Tuning a helical minibinder against a zinc/iron-chelating domain protein

The target is a zinc/iron-chelating domain-containing protein from Pseudomonadota, possibly one domain of a longer chain.

Target sequence: MSMHRPRAIADPHDPPQRRPRMLHRRQPLRFECTQCGRCCTGGGDYYVFVNDAEAEQIHRHLGLSQSWFRRRYLARTASGERVLASHSDGRCTFLEDDGRCRVYDARPTQCQTYPFWPELLRGATAWEKERRRCEGIGHGPIVPVARIDAALALFKEPDAG

Starting binder: SEEEIREVEKRMQELQREFDREYVRYFEQIRNAKSPEERRRLKKELRKMEKEFDREFYALIDRYAELRRQLQ

The site on the target takes in helical residues L62, W68, R71, R72 and Y73, along with loop residues G63, L64, S65, H87, S88, D89, R91, T93, D97 and R102. The 72-residue binder meets it with two helices. All structures and effects on binding here come from a prediction model, and none has been measured in a lab.

Mutations always refer to the binder. Each step is built on and compared with the baseline, meaning the best design up to that point.

Step 1. Q16M gives a large predicted gain. In helix 1, the original glutamine only grazes target R71 and R72, whereas methionine lies against both and also reaches target W68. Its flexible, nonpolar side chain probably suits the indole ring and the hydrocarbon stems of the arginines. Nearby, binder E9 gains packing and a hydrogen bond with W68, while binder Q13 leaves that ring to hydrogen bond with R71. M16 joins the baseline.

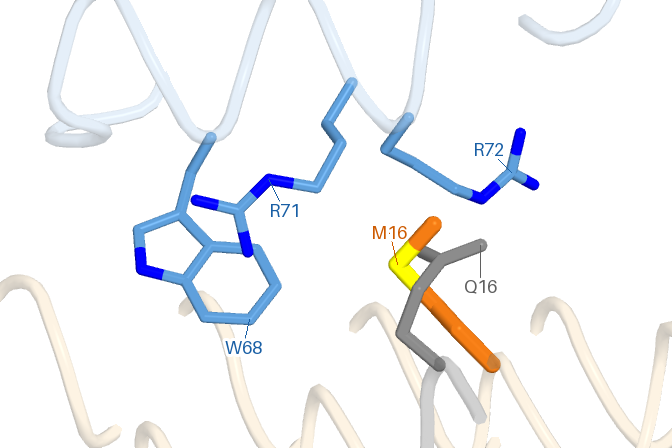
Q16M beside target W68, R71 and R72, with the old side chain gray, the new one orange and target residues blue. In every panel, a dashed line is a polar contact in that particular model; some don't hold up in repeat predictions, and the text doesn't count them.

Step 2. R68L ranks far worse, and the model cannot place the binder reliably. Binder R68, in helix 2, donates a hydrogen bond to the backbone of target G63. Leucine is shorter and has no side-chain donor, so losing that link to the loop is the likely cause. The arginine stays.

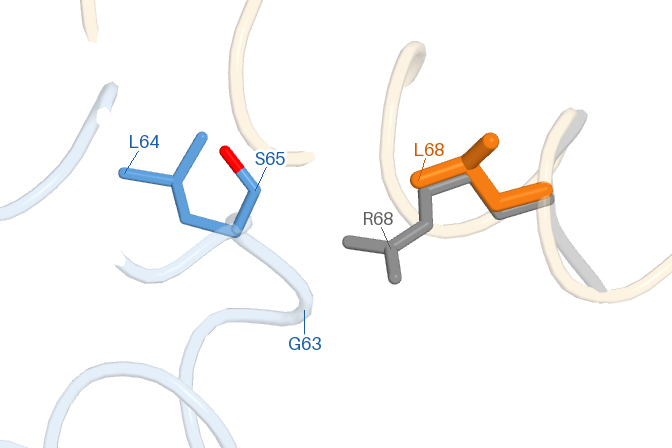
R68L overlaid on the baseline pose, with target G63, L64 and S65.

Step 3. E9L + Y58N is predicted to weaken binding sharply, leaving the docking uncertain. In the baseline, binder E9 hydrogen bonds to target W68, which leucine cannot do, and binder Y58 in helix 2 rests against target R102. Either change could be responsible, and neither is kept.

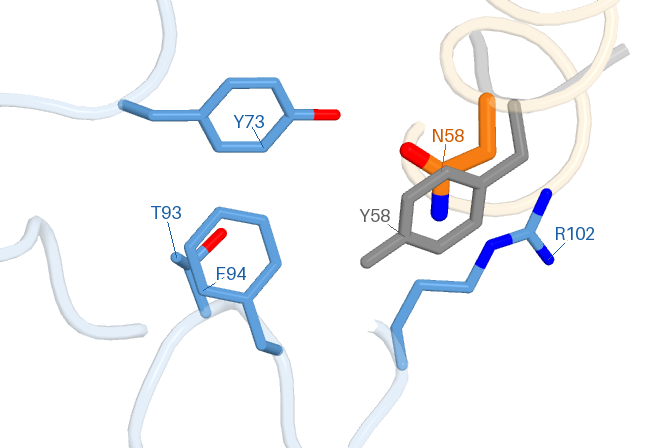
Y58N superimposed on the baseline pose near target Y73, T93, F94 and R102.

Step 4. F53M + Y58W produces a large predicted loss. Tryptophan at binder position 58 keeps the contact with target R102 and adds target L62 and F94, but methionine at 53 loses the phenylalanine's hold on target R72. An aromatic face against that arginine may be worth more than the new contacts, or tryptophan may fit awkwardly. Touching more of the target is not enough, and the baseline stands.

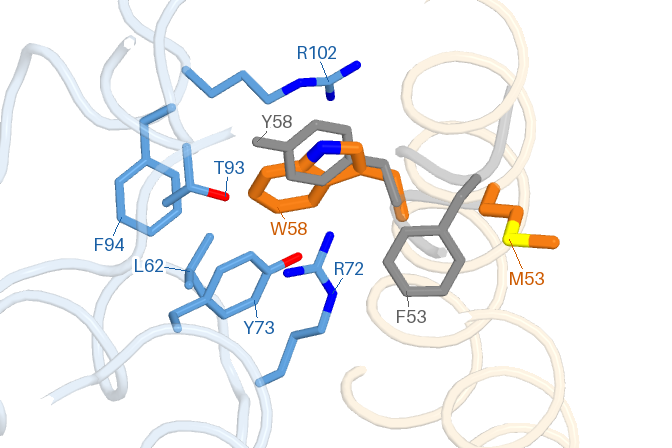
Y58W and F53M among target L62, R72, Y73, F94 and R102.

Step 5. Q13W + R47K + Y58E + A65L ranks much worse, with no dependable binding mode. All the replaced residues touch the target: Q13 hydrogen bonds to target R71, R47 forms a salt bridge with target D89, Y58 meets target R102, and A65 sits against target G63. Leucine might crowd that close approach to the loop, but the blame cannot be assigned. The set is dropped.

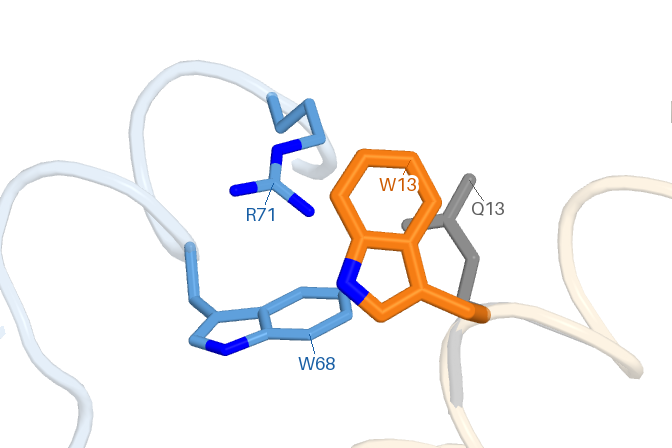
Q13W laid onto the baseline pose beside target W68 and R71.

Step 6. R11E + Q13D + K48D + Y58N is predicted to strengthen binding. Binder D13 turns the hydrogen bond with target R71 into a salt bridge, and binder N58 adds a hydrogen bond to target Y73 while staying against target R102. Positions 11 and 48 have no lasting target contact, though their added negative charge may suit this arginine-rich site. The gain comes despite binder R17 now lying near the like-charged R71 and binder K51 losing its packing with target D97.

No single mutation can take the credit, and all four are carried forward. Since Y58N was also part of step 3, E9L becomes the stronger suspect there, although the backgrounds differ.

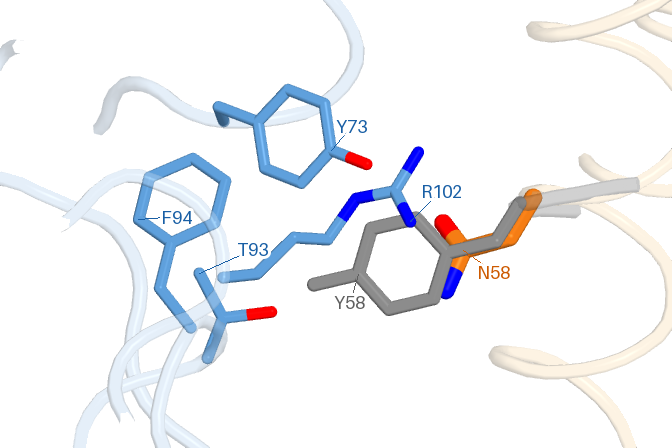
Y58N with target Y73, T93, F94 and R102.

Step 7. M16Q, on its own, brings a large predicted loss. Glutamine touches target R71 but gives up target W68 and R72. Binder E9 also loses its hydrogen bond to W68, and binder Y64 slips off the same ring. Together with step 1, this suggests that methionine both fills the spot and helps seat other residues around the tryptophan. M16 remains.

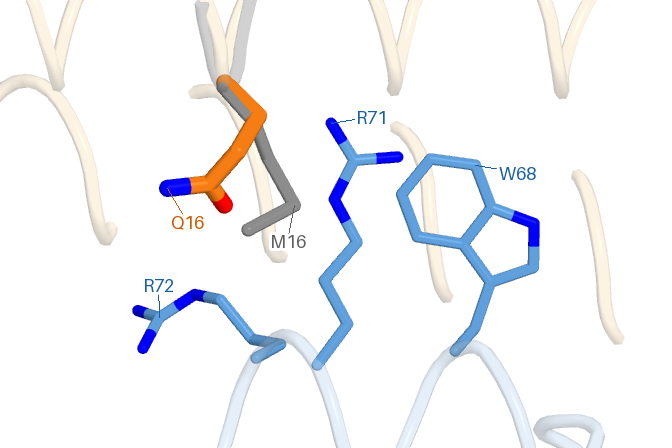
M16Q next to target W68, R71 and R72.

Step 8. E9L + M16Q + P36E + R47A ranks far below the baseline, and its placement is unreliable. The set replaces E9 and M16, both partners of target W68, and trims away the R47 side chain that touches target D89. Binder P36 has no regular contact. M16Q alone was already costly, so little can be learned about the others, and none is retained.

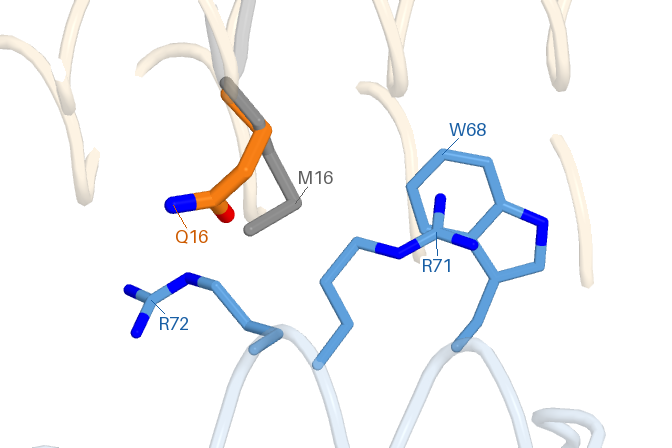
M16Q shown with target W68, R71 and R72.

Step 9. I61R is predicted to weaken binding greatly. The helix 2 isoleucine nestles against target L64 and Y73. Arginine touches target L62 and L64, but loses Y73 and brings a positive charge close to target R102. Repulsion and a charged group in a greasy patch are plausible reasons. The effect spreads, as the hydrogen bond from binder E9 and the packing of binder Y64 both disappear at target W68. The mutation is discarded.

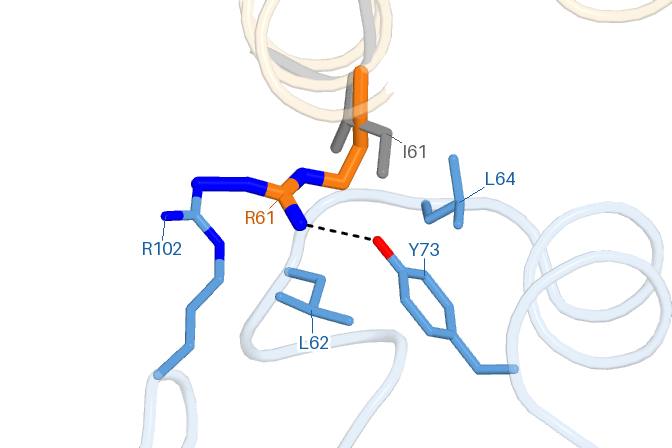
I61R amid target L62, L64, Y73 and R102.

Step 10. For M12I + N58Q, the predicted loss is large and no convincing complex emerges. Binder M12 lies on target W68, where a shorter, branched isoleucine may fit less well. Glutamine keeps the amide of N58 but adds a carbon, which could misplace the hydrogen bond to target Y73. These possibilities cannot be separated, and the baseline is unchanged.

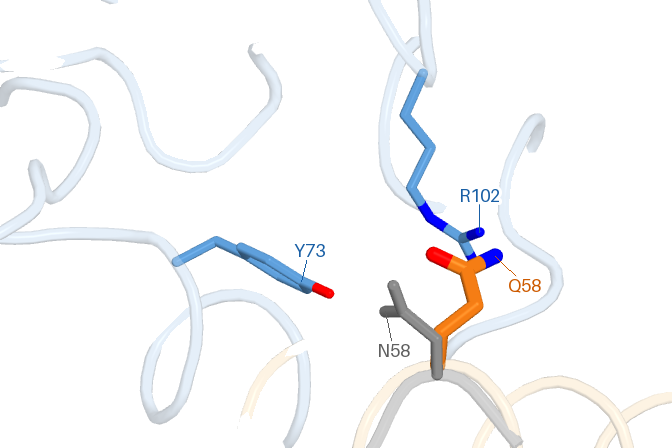
N58Q overlaid on the baseline pose by target Y73 and R102.

Step 11. E3R + F19H + F27K + Y64D ranks far worse. Of these binder positions, only 64 is in steady contact, with its tyrosine ring against target L64 and W68. Aspartate reaches neither, and the binder also loses the E9 hydrogen bond to W68 and the A65 contact with target G63. Y64D is the likeliest culprit, though the helix 1 changes could affect the binder's fold. None goes forward.

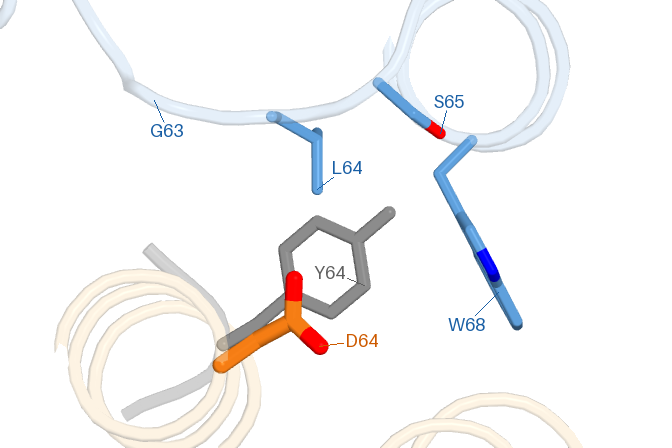
Y64D near target G63, L64, S65 and W68.

Step 12. F57R is expected to weaken binding severely, and the model no longer settles on a pose. Binder F57, in helix 2, lies against both target W68 and R72. Arginine removes the aromatic ring and would put a positive charge beside R72, so it probably harms packing and electrostatics together. F57 stays.

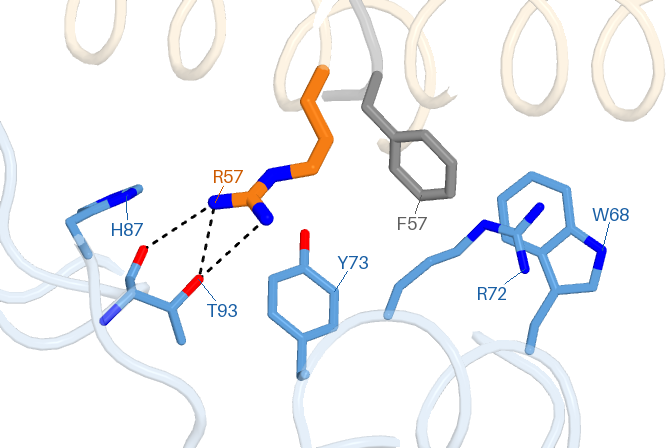
F57R with target W68, R72, Y73, H87 and T93.

Step 13. A59K + I61V ranks better. Valine keeps the contact with target L64 but no longer reaches target Y73, and binder position 59 does not engage the target before or after. Elsewhere, binder K51 comes to rest against target R91. These contacts do not really explain the gain, though a smaller side chain at 61 might let the helix settle more comfortably. Both mutations enter the baseline.

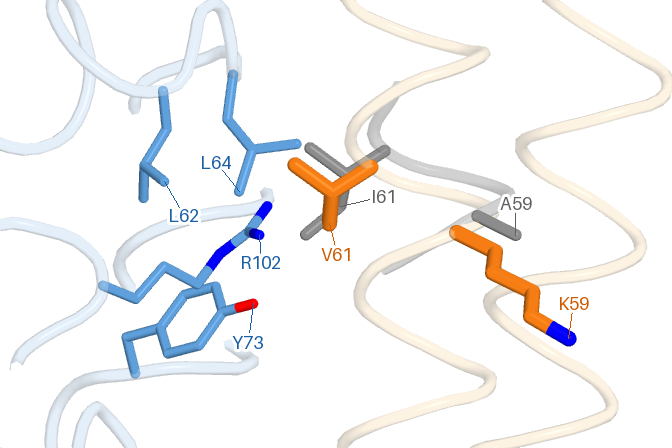
I61V and A59K, with target L62, L64, Y73 and R102.

Step 14. N58E + V61F results in a large predicted loss and an uncertain pose. Glutamate might seem a natural partner for target R102, but it replaces the asparagine that hydrogen bonds to target Y73. Phenylalanine may also be too bulky for the space valine occupies beside target L64. Neither is tested alone, and the pair is rejected.

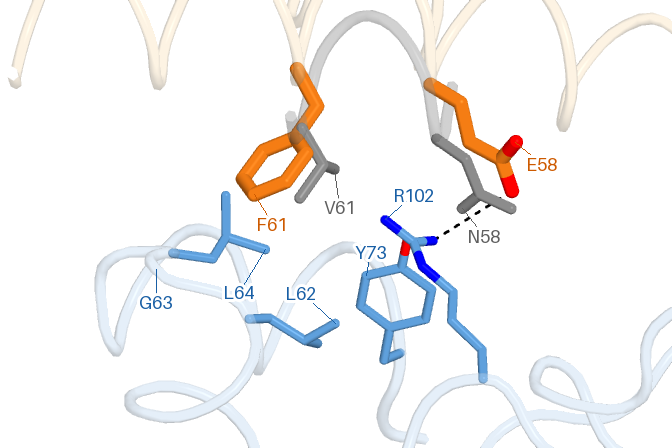
V61F and N58E near target L62, G63, L64, Y73 and R102.

Step 15. F19H + D20A ranks about the same. Neither helix 1 position has a lasting contact with the target. The salt bridge from binder D54 to target R91 disappears without an evident cost, so it may be dispensable. The result also makes F19H a less likely cause of the loss in step 11. The baseline is kept.

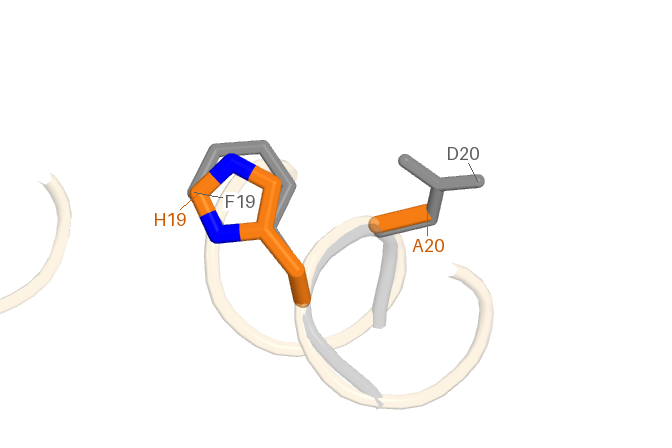
F19H and D20A, with no target residue close enough to draw.

Step 16. D13L + M16K + N32K + F53K ranks much worse. Binder L13 loses the salt bridge to target R71 and only brushes target W68. Binder K16 touches R71 but neither W68 nor target R72, and K53 also lets go of R72. Position 32 stays out of contact, while binder E9 loses its hydrogen bond to W68. Lysines seem poorly suited to this cationic patch, and relieving like-charge approaches at binder R17 and E50 does not compensate. The set is dropped.

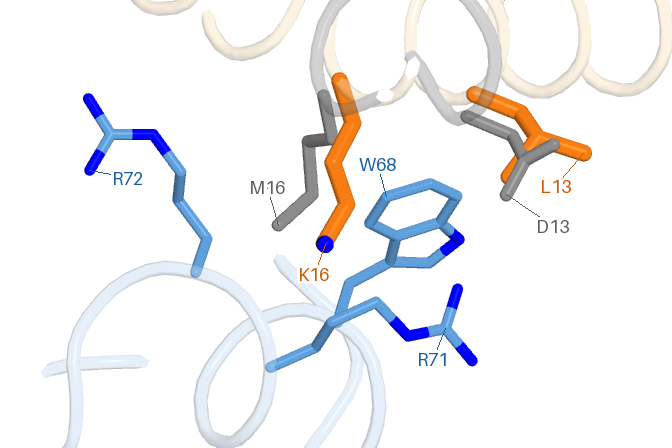
M16K and D13L facing target W68, R71 and R72.

Step 17. D20A + F27K leaves predicted binding essentially unchanged. Both positions are off the interface. Target R91 loses its contacts with binder K51 and D54, which suggests that it is a minor partner and that the K51 contact was not what drove step 13. F27K also looks tolerable, pointing further toward Y64D in step 11. Neither mutation is adopted.

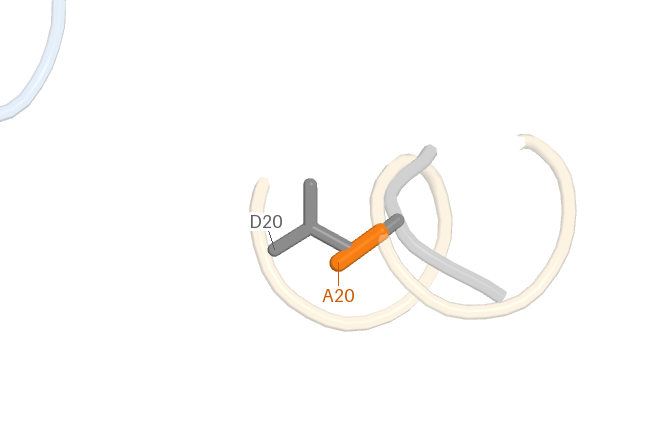
D20A, with no target residue near enough to be shown.

Step 18. With D13F + E50M + K51Q + R68K, the predicted loss is large and the binder's position becomes doubtful. Phenylalanine cannot form the salt bridge to target R71, and methionine gives up the hydrogen bonds from binder E50 to the side chain and backbone of target S88. Lysine may not reproduce the bonds from binder R68 to the target G63 and L64 backbone. K51Q alters a seemingly minor contact with target R91. The individual costs are unknown, and the baseline holds.

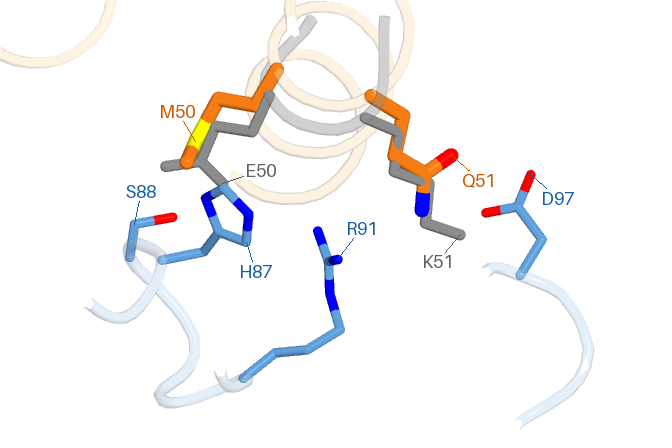
E50M and K51Q superimposed on the baseline pose, with target H87, S88, R91 and D97.

Step 19. F53I + R55K + N58Q + R68K ranks far worse, without a trustworthy pose. Each swap looks conservative, yet each alters a contact: F53 with target R72, R55 with target D97, N58 with target Y73 and R102, and R68 with the target's G63 to S65 loop. Preserving charge or general character is apparently insufficient at one or more of these positions. None is kept.

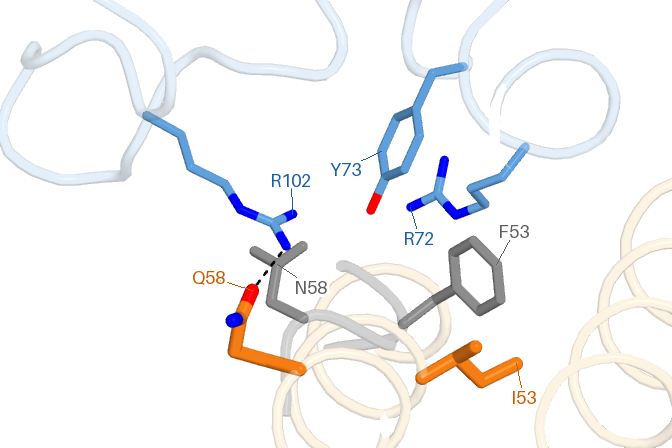
N58Q and F53I beside target R72, Y73 and R102.

The best design is the baseline from step 13, carrying R11E + Q13D + Q16M + K48D + Y58N + A59K + I61V. It ranks far better than the start, and its interface is predicted with confidence.

Final binder: SEEEIREVEKEMDELMREFDREYVRYFEQIRNAKSPEERRRLKKELRDMEKEFDREFNKLVDRYAELRRQLQ

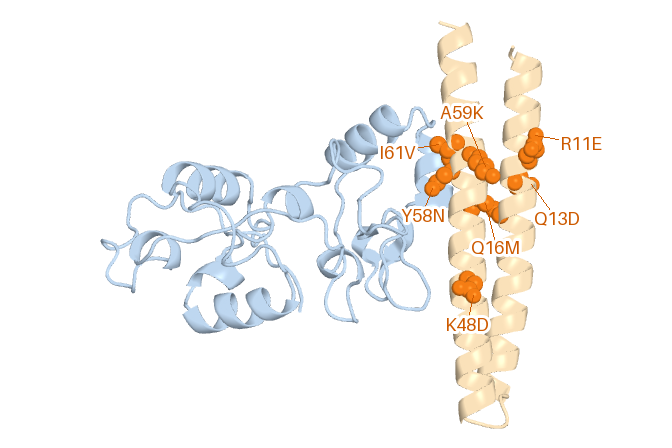
The whole final complex, with the target pale blue, the binder pale orange and the side chains that differ from the start as orange spheres.

The predictions most clearly favor nonpolar packing around target W68 and the neighboring arginines. Methionine at binder 16 and phenylalanine at 57 have direct support from single mutations. Binder M12, F53 and Y64 extend this surface, though their evidence comes from combined changes. At binder 61, a modest aliphatic residue, valine or isoleucine, suits target L64.

Around that core, the favored design has well-placed polar groups. Arginine at binder 68 bonds to the target's loop backbone and is also supported by a single mutation. With less certainty, the predictions favor glutamate at 9 for target W68, aspartate at 13 for target R71, glutamate at 50 for target S88, and asparagine at 58 for target Y73. Binder D54 and D62 pair with target R72 and R102 but are never varied.

The changes to avoid, according to the predictions, are positive charges at binder 57 or 61 and probably at 16 or 53, a polar replacement for M16, and the loss of hydrogen bonding at 68. Extra bulk at 61 is also suspect. Binder positions 19, 20 and 27 tolerate the substitutions in steps 15 and 17, but offer no predicted gain.